The target is the Nudix hydrolase domain of Nudix hydrolase 9 from Arabidopsis thaliana.

Target sequence: SSPLGNGAVIETSDKKIIVLRRSNNVGEFPGHYVFPGGHPEPTAVGIDYHQLENNVQTGEVLNKKVTQEMFDSIICEVVEETGIPASSLSSPLFIGISRRELNVRPAMFFYLKCSHHSDDIQRLYSSAEDGFESTQLHTVSLDELKMMTSRMPGCHHGGFALYELMLQ

Starting minibinder sequence: EAEEALEDLDVELSKVEEVDDDDDDDDDDGRFIVFRVRLSEGEDTSIVDVLKKVVRLMRKQAAEQGDDKVVDDFYRFFYDVLEYFRKR

In silico complex, binder last:
Amino acid sequence: SSPLGNGAVIETSDKKIIVLRRSNNVGEFPGHYVFPGGHPEPTAVGIDYHQLENNVQTGEVLNKKVTQEMFDSIICEVVEETGIPASSLSSPLFIGISRRELNVRPAMFFYLKCSHHSDDIQRLYSSAEDGFESTQLHTVSLDELKMMTSRMPGCHHGGFALYELMLQ
Amino acid sequence: EAEEALEDLDVELSKVEEVDDDDDDDDDDGRFIVFRVRLSEGEDTSIVDVLKKVVRLMRKQAAEQGDDKVVDDFYRFFYDVLEYFRKR
């Protein structure tokens, strides 16, 4: 998995936002709302970070590889977690980076449009995976989402902040 | 050259305070910082260039506040990301 987290703010054709609610029985962030996406992964690197400025002079090939992988990755995560086919998603728009102040593991946030109505999203999600998963999919209005921000983990609350900034 | 490209990126740092809540649960409920990216119409975004710009914004903030630890921690994270993709 990538050490850089990602999240997707997805608007349905009827202008609802997709969020996932974690079960009250999970160990991390029970009952919290998150955007679809991947979690940060630990990395094992013992390199002198004070010299990183010279190392950020990357070649264009690496830049394109990283960029391509990040855009491909968020689409894959959305498909896996929601059941929405990739063909129903717009190209992602990169809207920013969110991190917790006390934690350096940032997440990249993307905005996508989905061609399905919110009612169709619920059916796609239900038919894709019904196992013993502890996650529920919700489609909510912007006003409803604003009321949910106190139940979002920090990096996802930052994702919502990025979405609000995009709308301005 | 590369420095000029970074200066053309519309990336802004914004700090958002956590709402006070008795339901606080542990070390993941702290404040968060966002770096807003605004694309010019028709402009492609390089993730690496955005990350480089974020580093620059954090260095400016650290110089104003005298807090180098956040910048050092982000440099380490950014290097980890580059190493991850270099190996793939």

All structures here are computer models, and all effects on binding are predicted from them rather than measured.

## Step 1: Y75D

For predicted binding, Y75D is inconsequential. The binder's tyrosine touches and hydrogen-bonds to target E53, whereas aspartate finds no lasting partner, suggesting that this contact is dispensable. The starting design remains the reference, the best design so far, on which each change is made.

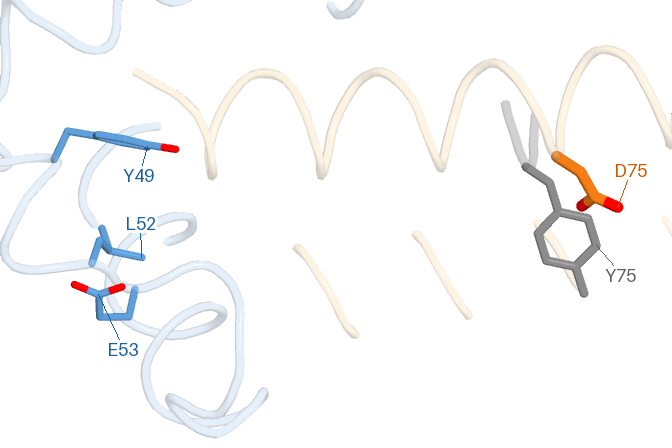
Y75D near target Y49, L52 and E53, with the old side chain gray, the new one orange and target residues blue. Throughout, dashed lines are the polar contacts of just the one model drawn; the discussion ignores those that don't recur across predictions.

## Step 2: R76E/V81T

R76E/V81T is predicted to stabilize binding. Threonine keeps valine's contact with target P3 and hydrogen-bonds to the backbone of target L4. Glutamate stays against target Y49 but loses arginine's bond to the target's V45 backbone. Satisfying a backbone polar group may help, though neither change is tested alone. Both enter the reference.

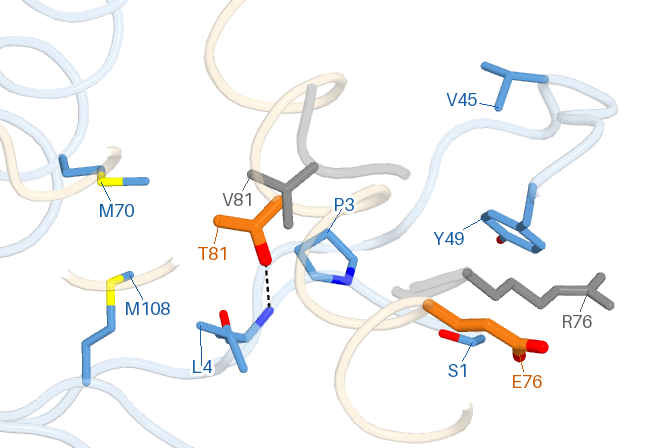
R76E/V81T with target P3, L4, V45 and Y49.

## Step 3: V70P

With V70P, the binder likely ranks above the reference. In the binder's third helix, valine's contact with target L102 gives way to proline's faint touch on target R99. These contacts do not explain the gain, which might reflect proline's restricted backbone. V70P is carried forward.

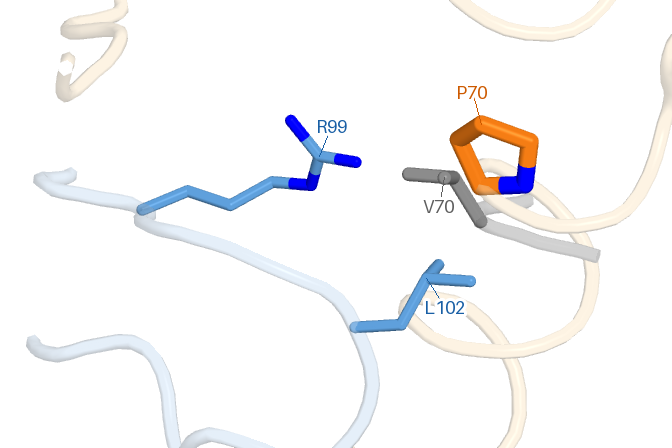
V70P beside target R99 and L102.

## Step 4: L51V/P70E

The computed effect of L51V/P70E is strongly unfavorable. The shorter valine hardly reaches target I97, while glutamate, despite a backbone hydrogen bond to target R99, brings negative charge near target E101. Looser packing, repulsion or both could be responsible. The pair is discarded.

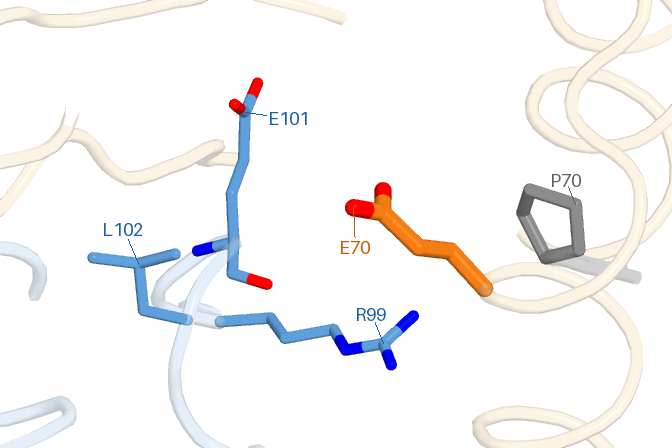
P70E with target R99, E101 and L102.

## Step 5: Y79L/E83S

Y79L/E83S makes little difference to modelled binding and is not kept. Leucine loses the tyrosine's contacts with target Y49 and V56, and binder position 83 has no stable partner either way. That aromatic contact appears to contribute little.

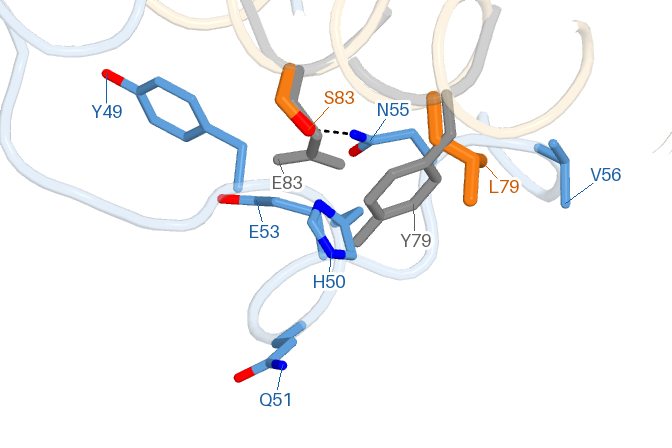
Y79L/E83S near target Y49, E53 and V56.

## Step 6: I33V/K87A

The prediction for I33V/K87A is neutral, so the reference stands. Valine preserves the main-chain hydrogen bond to target R99, which needs no particular side chain, and touches target E101. Alanine gives up only a glancing contact with target G46.

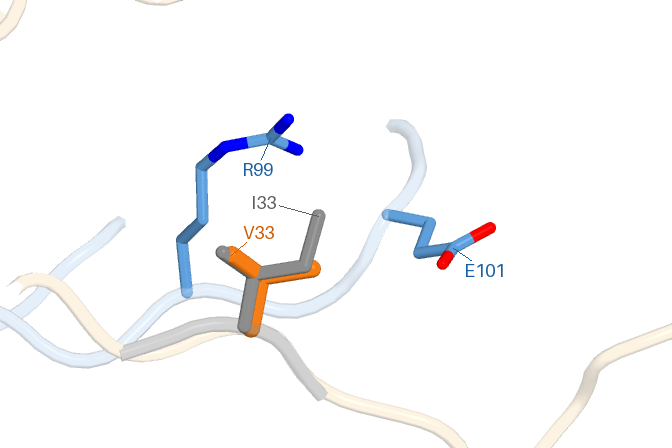
I33V beside target R99 and E101.

## Step 7: D73R

With D73R, the binder is expected to rank alongside the reference. Aspartate only grazes target N103. Arginine reaches target V104 but approaches the positive target R105, so packing and repulsion may cancel. The change is dropped.

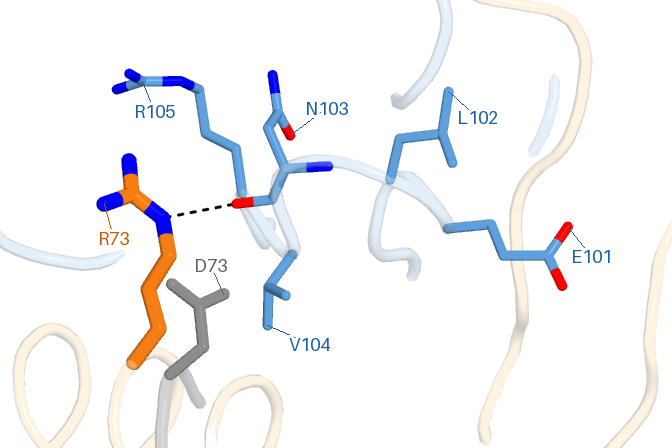
D73R with target N103, V104 and R105.

## Step 8: E18D/F77W

E18D/F77W has a very unfavorable predicted effect and is rejected. Aspartate keeps the hydrogen bond to target H157 but loses the packing against it. Binder F77 lies along target V104, R105 and P106; tryptophan retains only R105 of these and meets target S1 and S2. The larger ring may fit poorly, though E18D could share the cost.

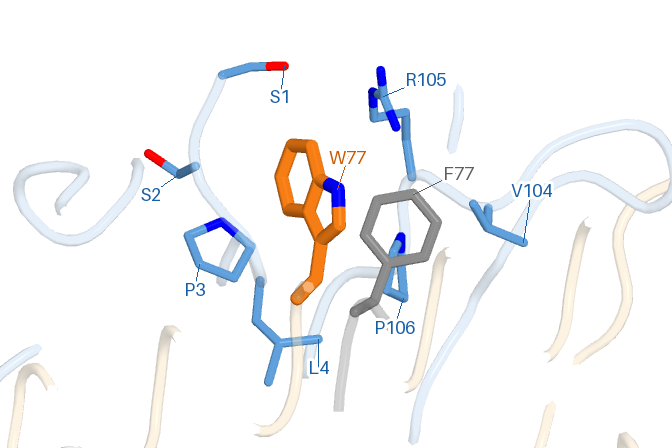
F77W among target S1, S2, V104, R105 and P106.

## Step 9: V37I/D44F

For modelled binding, V37I/D44F is harmful and is set aside. Isoleucine preserves valine's contacts with target F94, I95 and G96. Phenylalanine replaces a marginal contact with target K64 by resting against target T67 and F71. The contacts leave the decline unexplained, but show that added hydrophobic contact guarantees nothing.

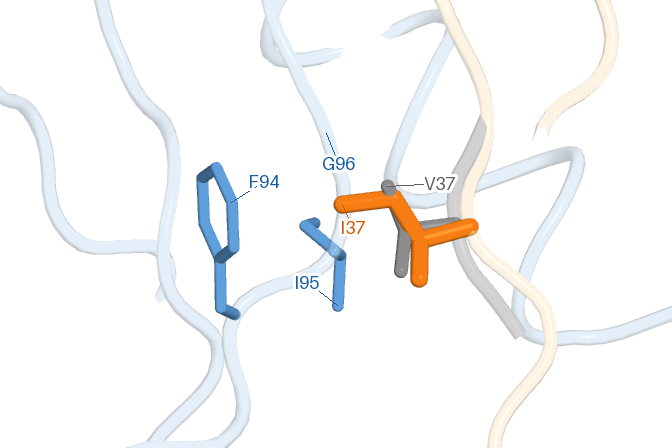
V37I against target F94, I95 and G96.

## Step 10: F32N/L51I

F32N/L51I is computed to be neutral, leaving the reference unchanged. Phenylalanine covers target H157, G158 and A161, whereas asparagine hydrogen-bonds to target S98, R100 and the G154 backbone. Isoleucine meets target I97 more lightly than leucine does. The polar bonds may offset the lost packing.

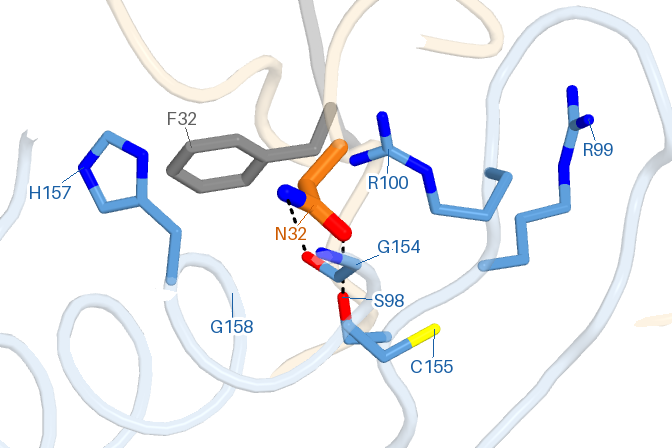
F32N with target S98, R100, G154, H157 and G158.

## Step 11: L39R/V54I

With L39R/V54I, the binder likely ranks level with the reference. Arginine abandons leucine's contact with target L93, while the larger isoleucine sits more fully against target I97. The effects may balance, or both be small. Neither change is retained.

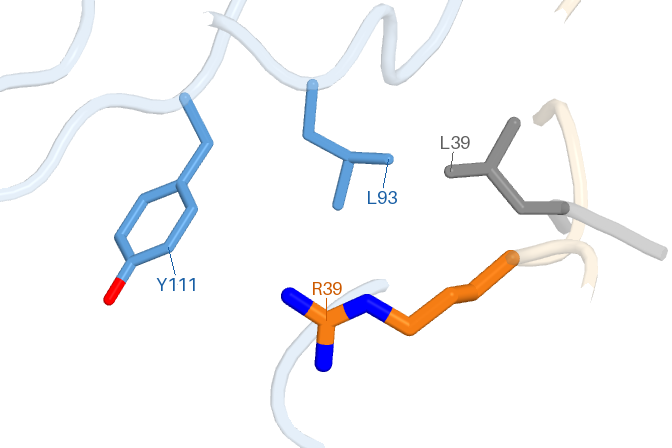
L39R near target L93 and Y111.

## Step 12: F35V

The predicted effect of F35V is strongly unfavorable. Valine keeps both the backbone pairing and the contact with target I97, but elsewhere binder M58 leaves target R99 and binder D29 nears the like-charged target E101. The ring's bulk may help seat the surrounding interface. F35 stays.

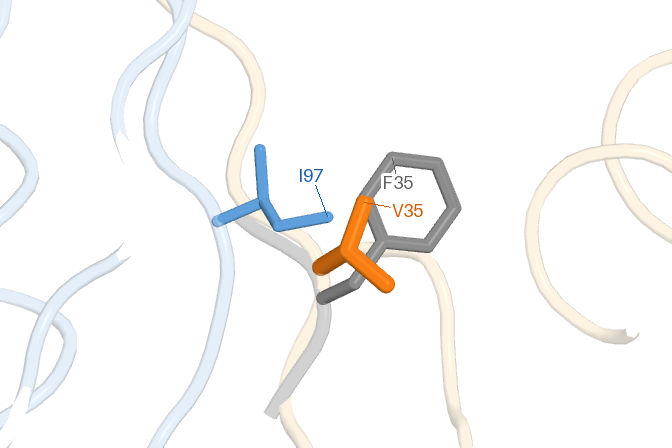
F35V beside target I97.

## Step 13: Y84Q

Y84Q harms predicted binding and is not adopted. Tyrosine lies against target P3 and P40. Glutamine touches target P3 and P42 and hydrogen-bonds to the P40 backbone. Aromatic rings stack well on prolines, and the new bond apparently cannot replace that fit.

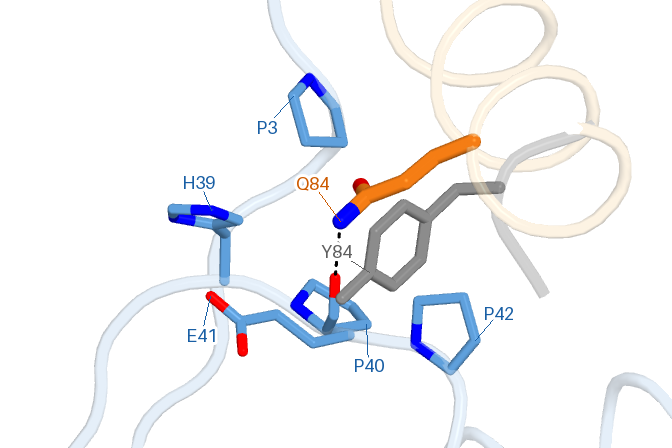
Y84Q among target P3, P40 and P42.

## Step 14: F85K

F85K is computed to be severely destabilizing for binding. Phenylalanine nestles against V66, E69, M70 and S73 on a target helix. Lysine loses all of these and merely brushes target D48 and Y49 in the new pose. A flexible, charged side chain seems a poor substitute on this partly hydrophobic surface, so F85 remains.

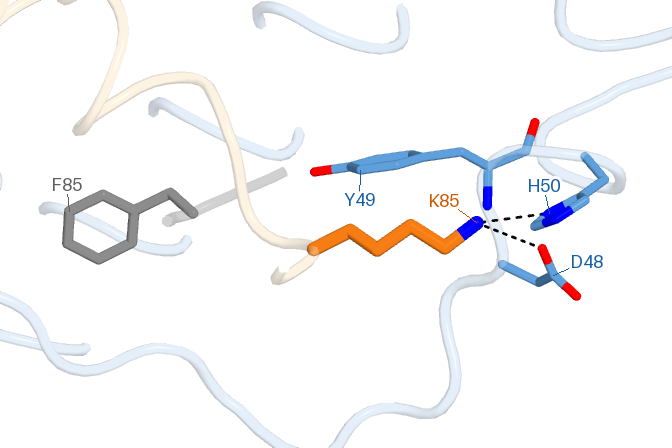
F85K near target D48, Y49 and H50, with the old binder overlaid on the new pose.

## Step 15: F35L/V48N

With F35L/V48N, the binder is predicted to rank far below the reference, which stands. Beforehand, binder F35 contacts target I97, and binder V48 contacts target N63 and V66. The variant cannot be placed reliably on the target, so its contacts are unknown and neither change can be singled out.

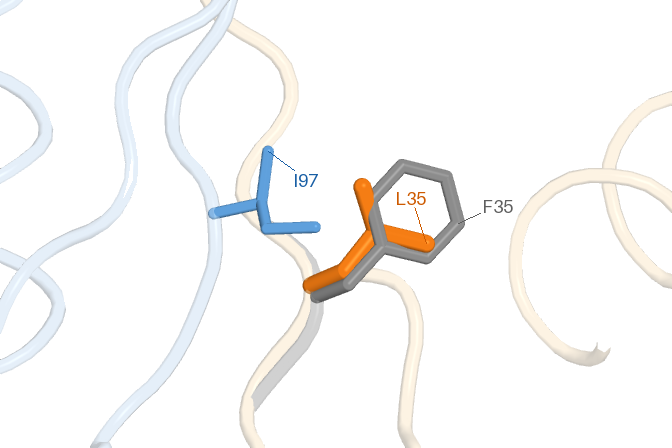
F35L with target I97.

## Step 16: I47W

The modelled effect of I47W is highly unfavorable. Isoleucine fits among target T67, M70, F71, F94 and F110. Tryptophan reaches target V66 and M108 but loses F71, F110 and the backbone hydrogen bond to T67. This hydrophobic pocket is probably too tight for it, and I47 is kept.

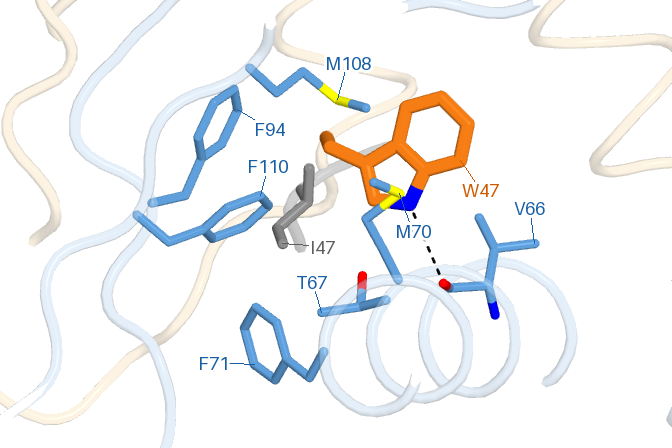
I47W among target T67, M70, F71, F94, M108 and F110.

## Step 17: F32N/D80E

For predicted binding, F32N/D80E is beneficial. Asparagine trades the ring's contacts with target H157 and A161 for hydrogen bonds to target S98 and the G154 backbone. Glutamate loses aspartate's hydrogen bonds to target S1 and S2 but stays against them, and its extra length reaches a hydrogen bond with target Y49. The neutral result of F32N/L51I points toward D80E, without isolating it. Both changes join the reference.

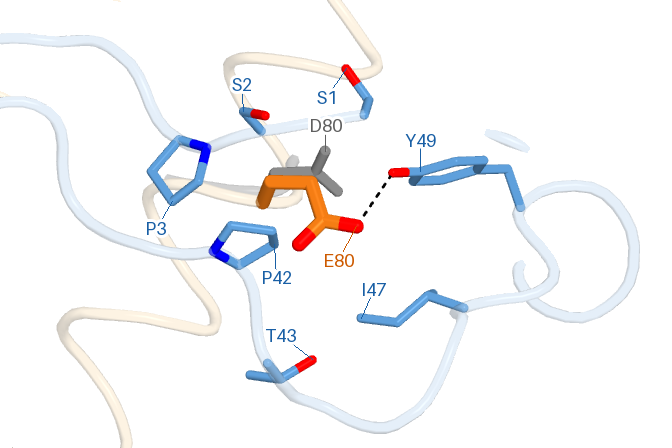
D80E with target S1, S2, P3 and Y49.

## Step 18: N32L

The prediction for N32L is neutral, so N32 stays. Leucine gives up the hydrogen bonds to target S98 and G154, keeps contact with target R100 and G158, and adds target H157. This site seems to accept either polar bonding or nonpolar packing.

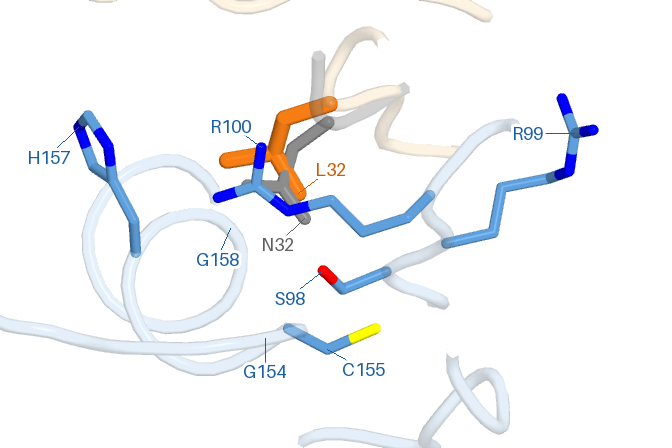
N32L with target S98, R100, G154, H157 and G158.

## The resulting design

The best design carries F32N/V70P/R76E/D80E/V81T. It is predicted to bind far better than the start, and its interface is modelled with confidence.

Final sequence: EAEEALEDLDVELSKVEEVDDDDDDDDDDGRNIVFRVRLSEGEDTSIVDVLKKVVRLMRKQAAEQGDDKPVDDFYEFFYETLEYFRKR

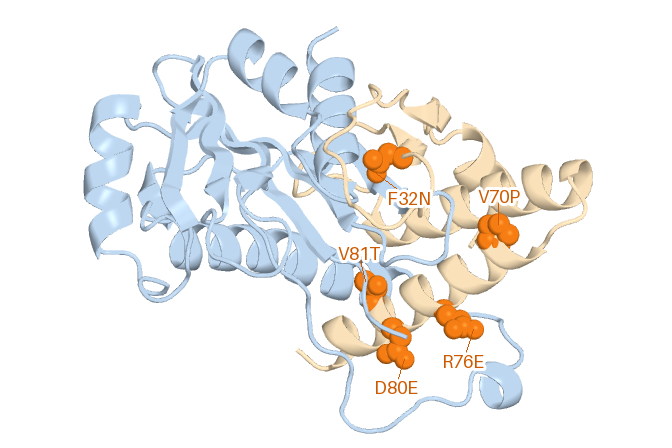
The final complex, with the target pale blue, the binder pale orange and side chains that differ from the start as orange spheres.

## What this target wants

The predictions favor a binder whose backbone pairs with the target strand at I95, I97 and R99, supported by well-fitted hydrophobic side chains. Single changes make the clearest case for binder F35 on the pairing strand, I47 in the pocket around target F71 and F94, and F85 against target V66 and M70. Binder Y84, beside the target's prolines, matters to a lesser degree. Keeping binder F77, V48 and a leucine-sized residue at 51 also looks prudent, though that evidence comes from paired changes.

Near the start of the target chain, the favored designs place polar groups within bonding reach: binder T81 to the target's L4 backbone, and binder E80 to target Y49. Each arrives with a second change, whereas proline at binder position 70 helps on its own. Binder position 32 accepts asparagine or leucine, and positions 33, 39, 54, 73, 75, 79, 83 and 87 tolerate the changes tried.

The predictions argue against shrinking binder F35, crowding the I47 pocket with tryptophan, or replacing the rings of Y84 and F85 with flexible polar or charged side chains.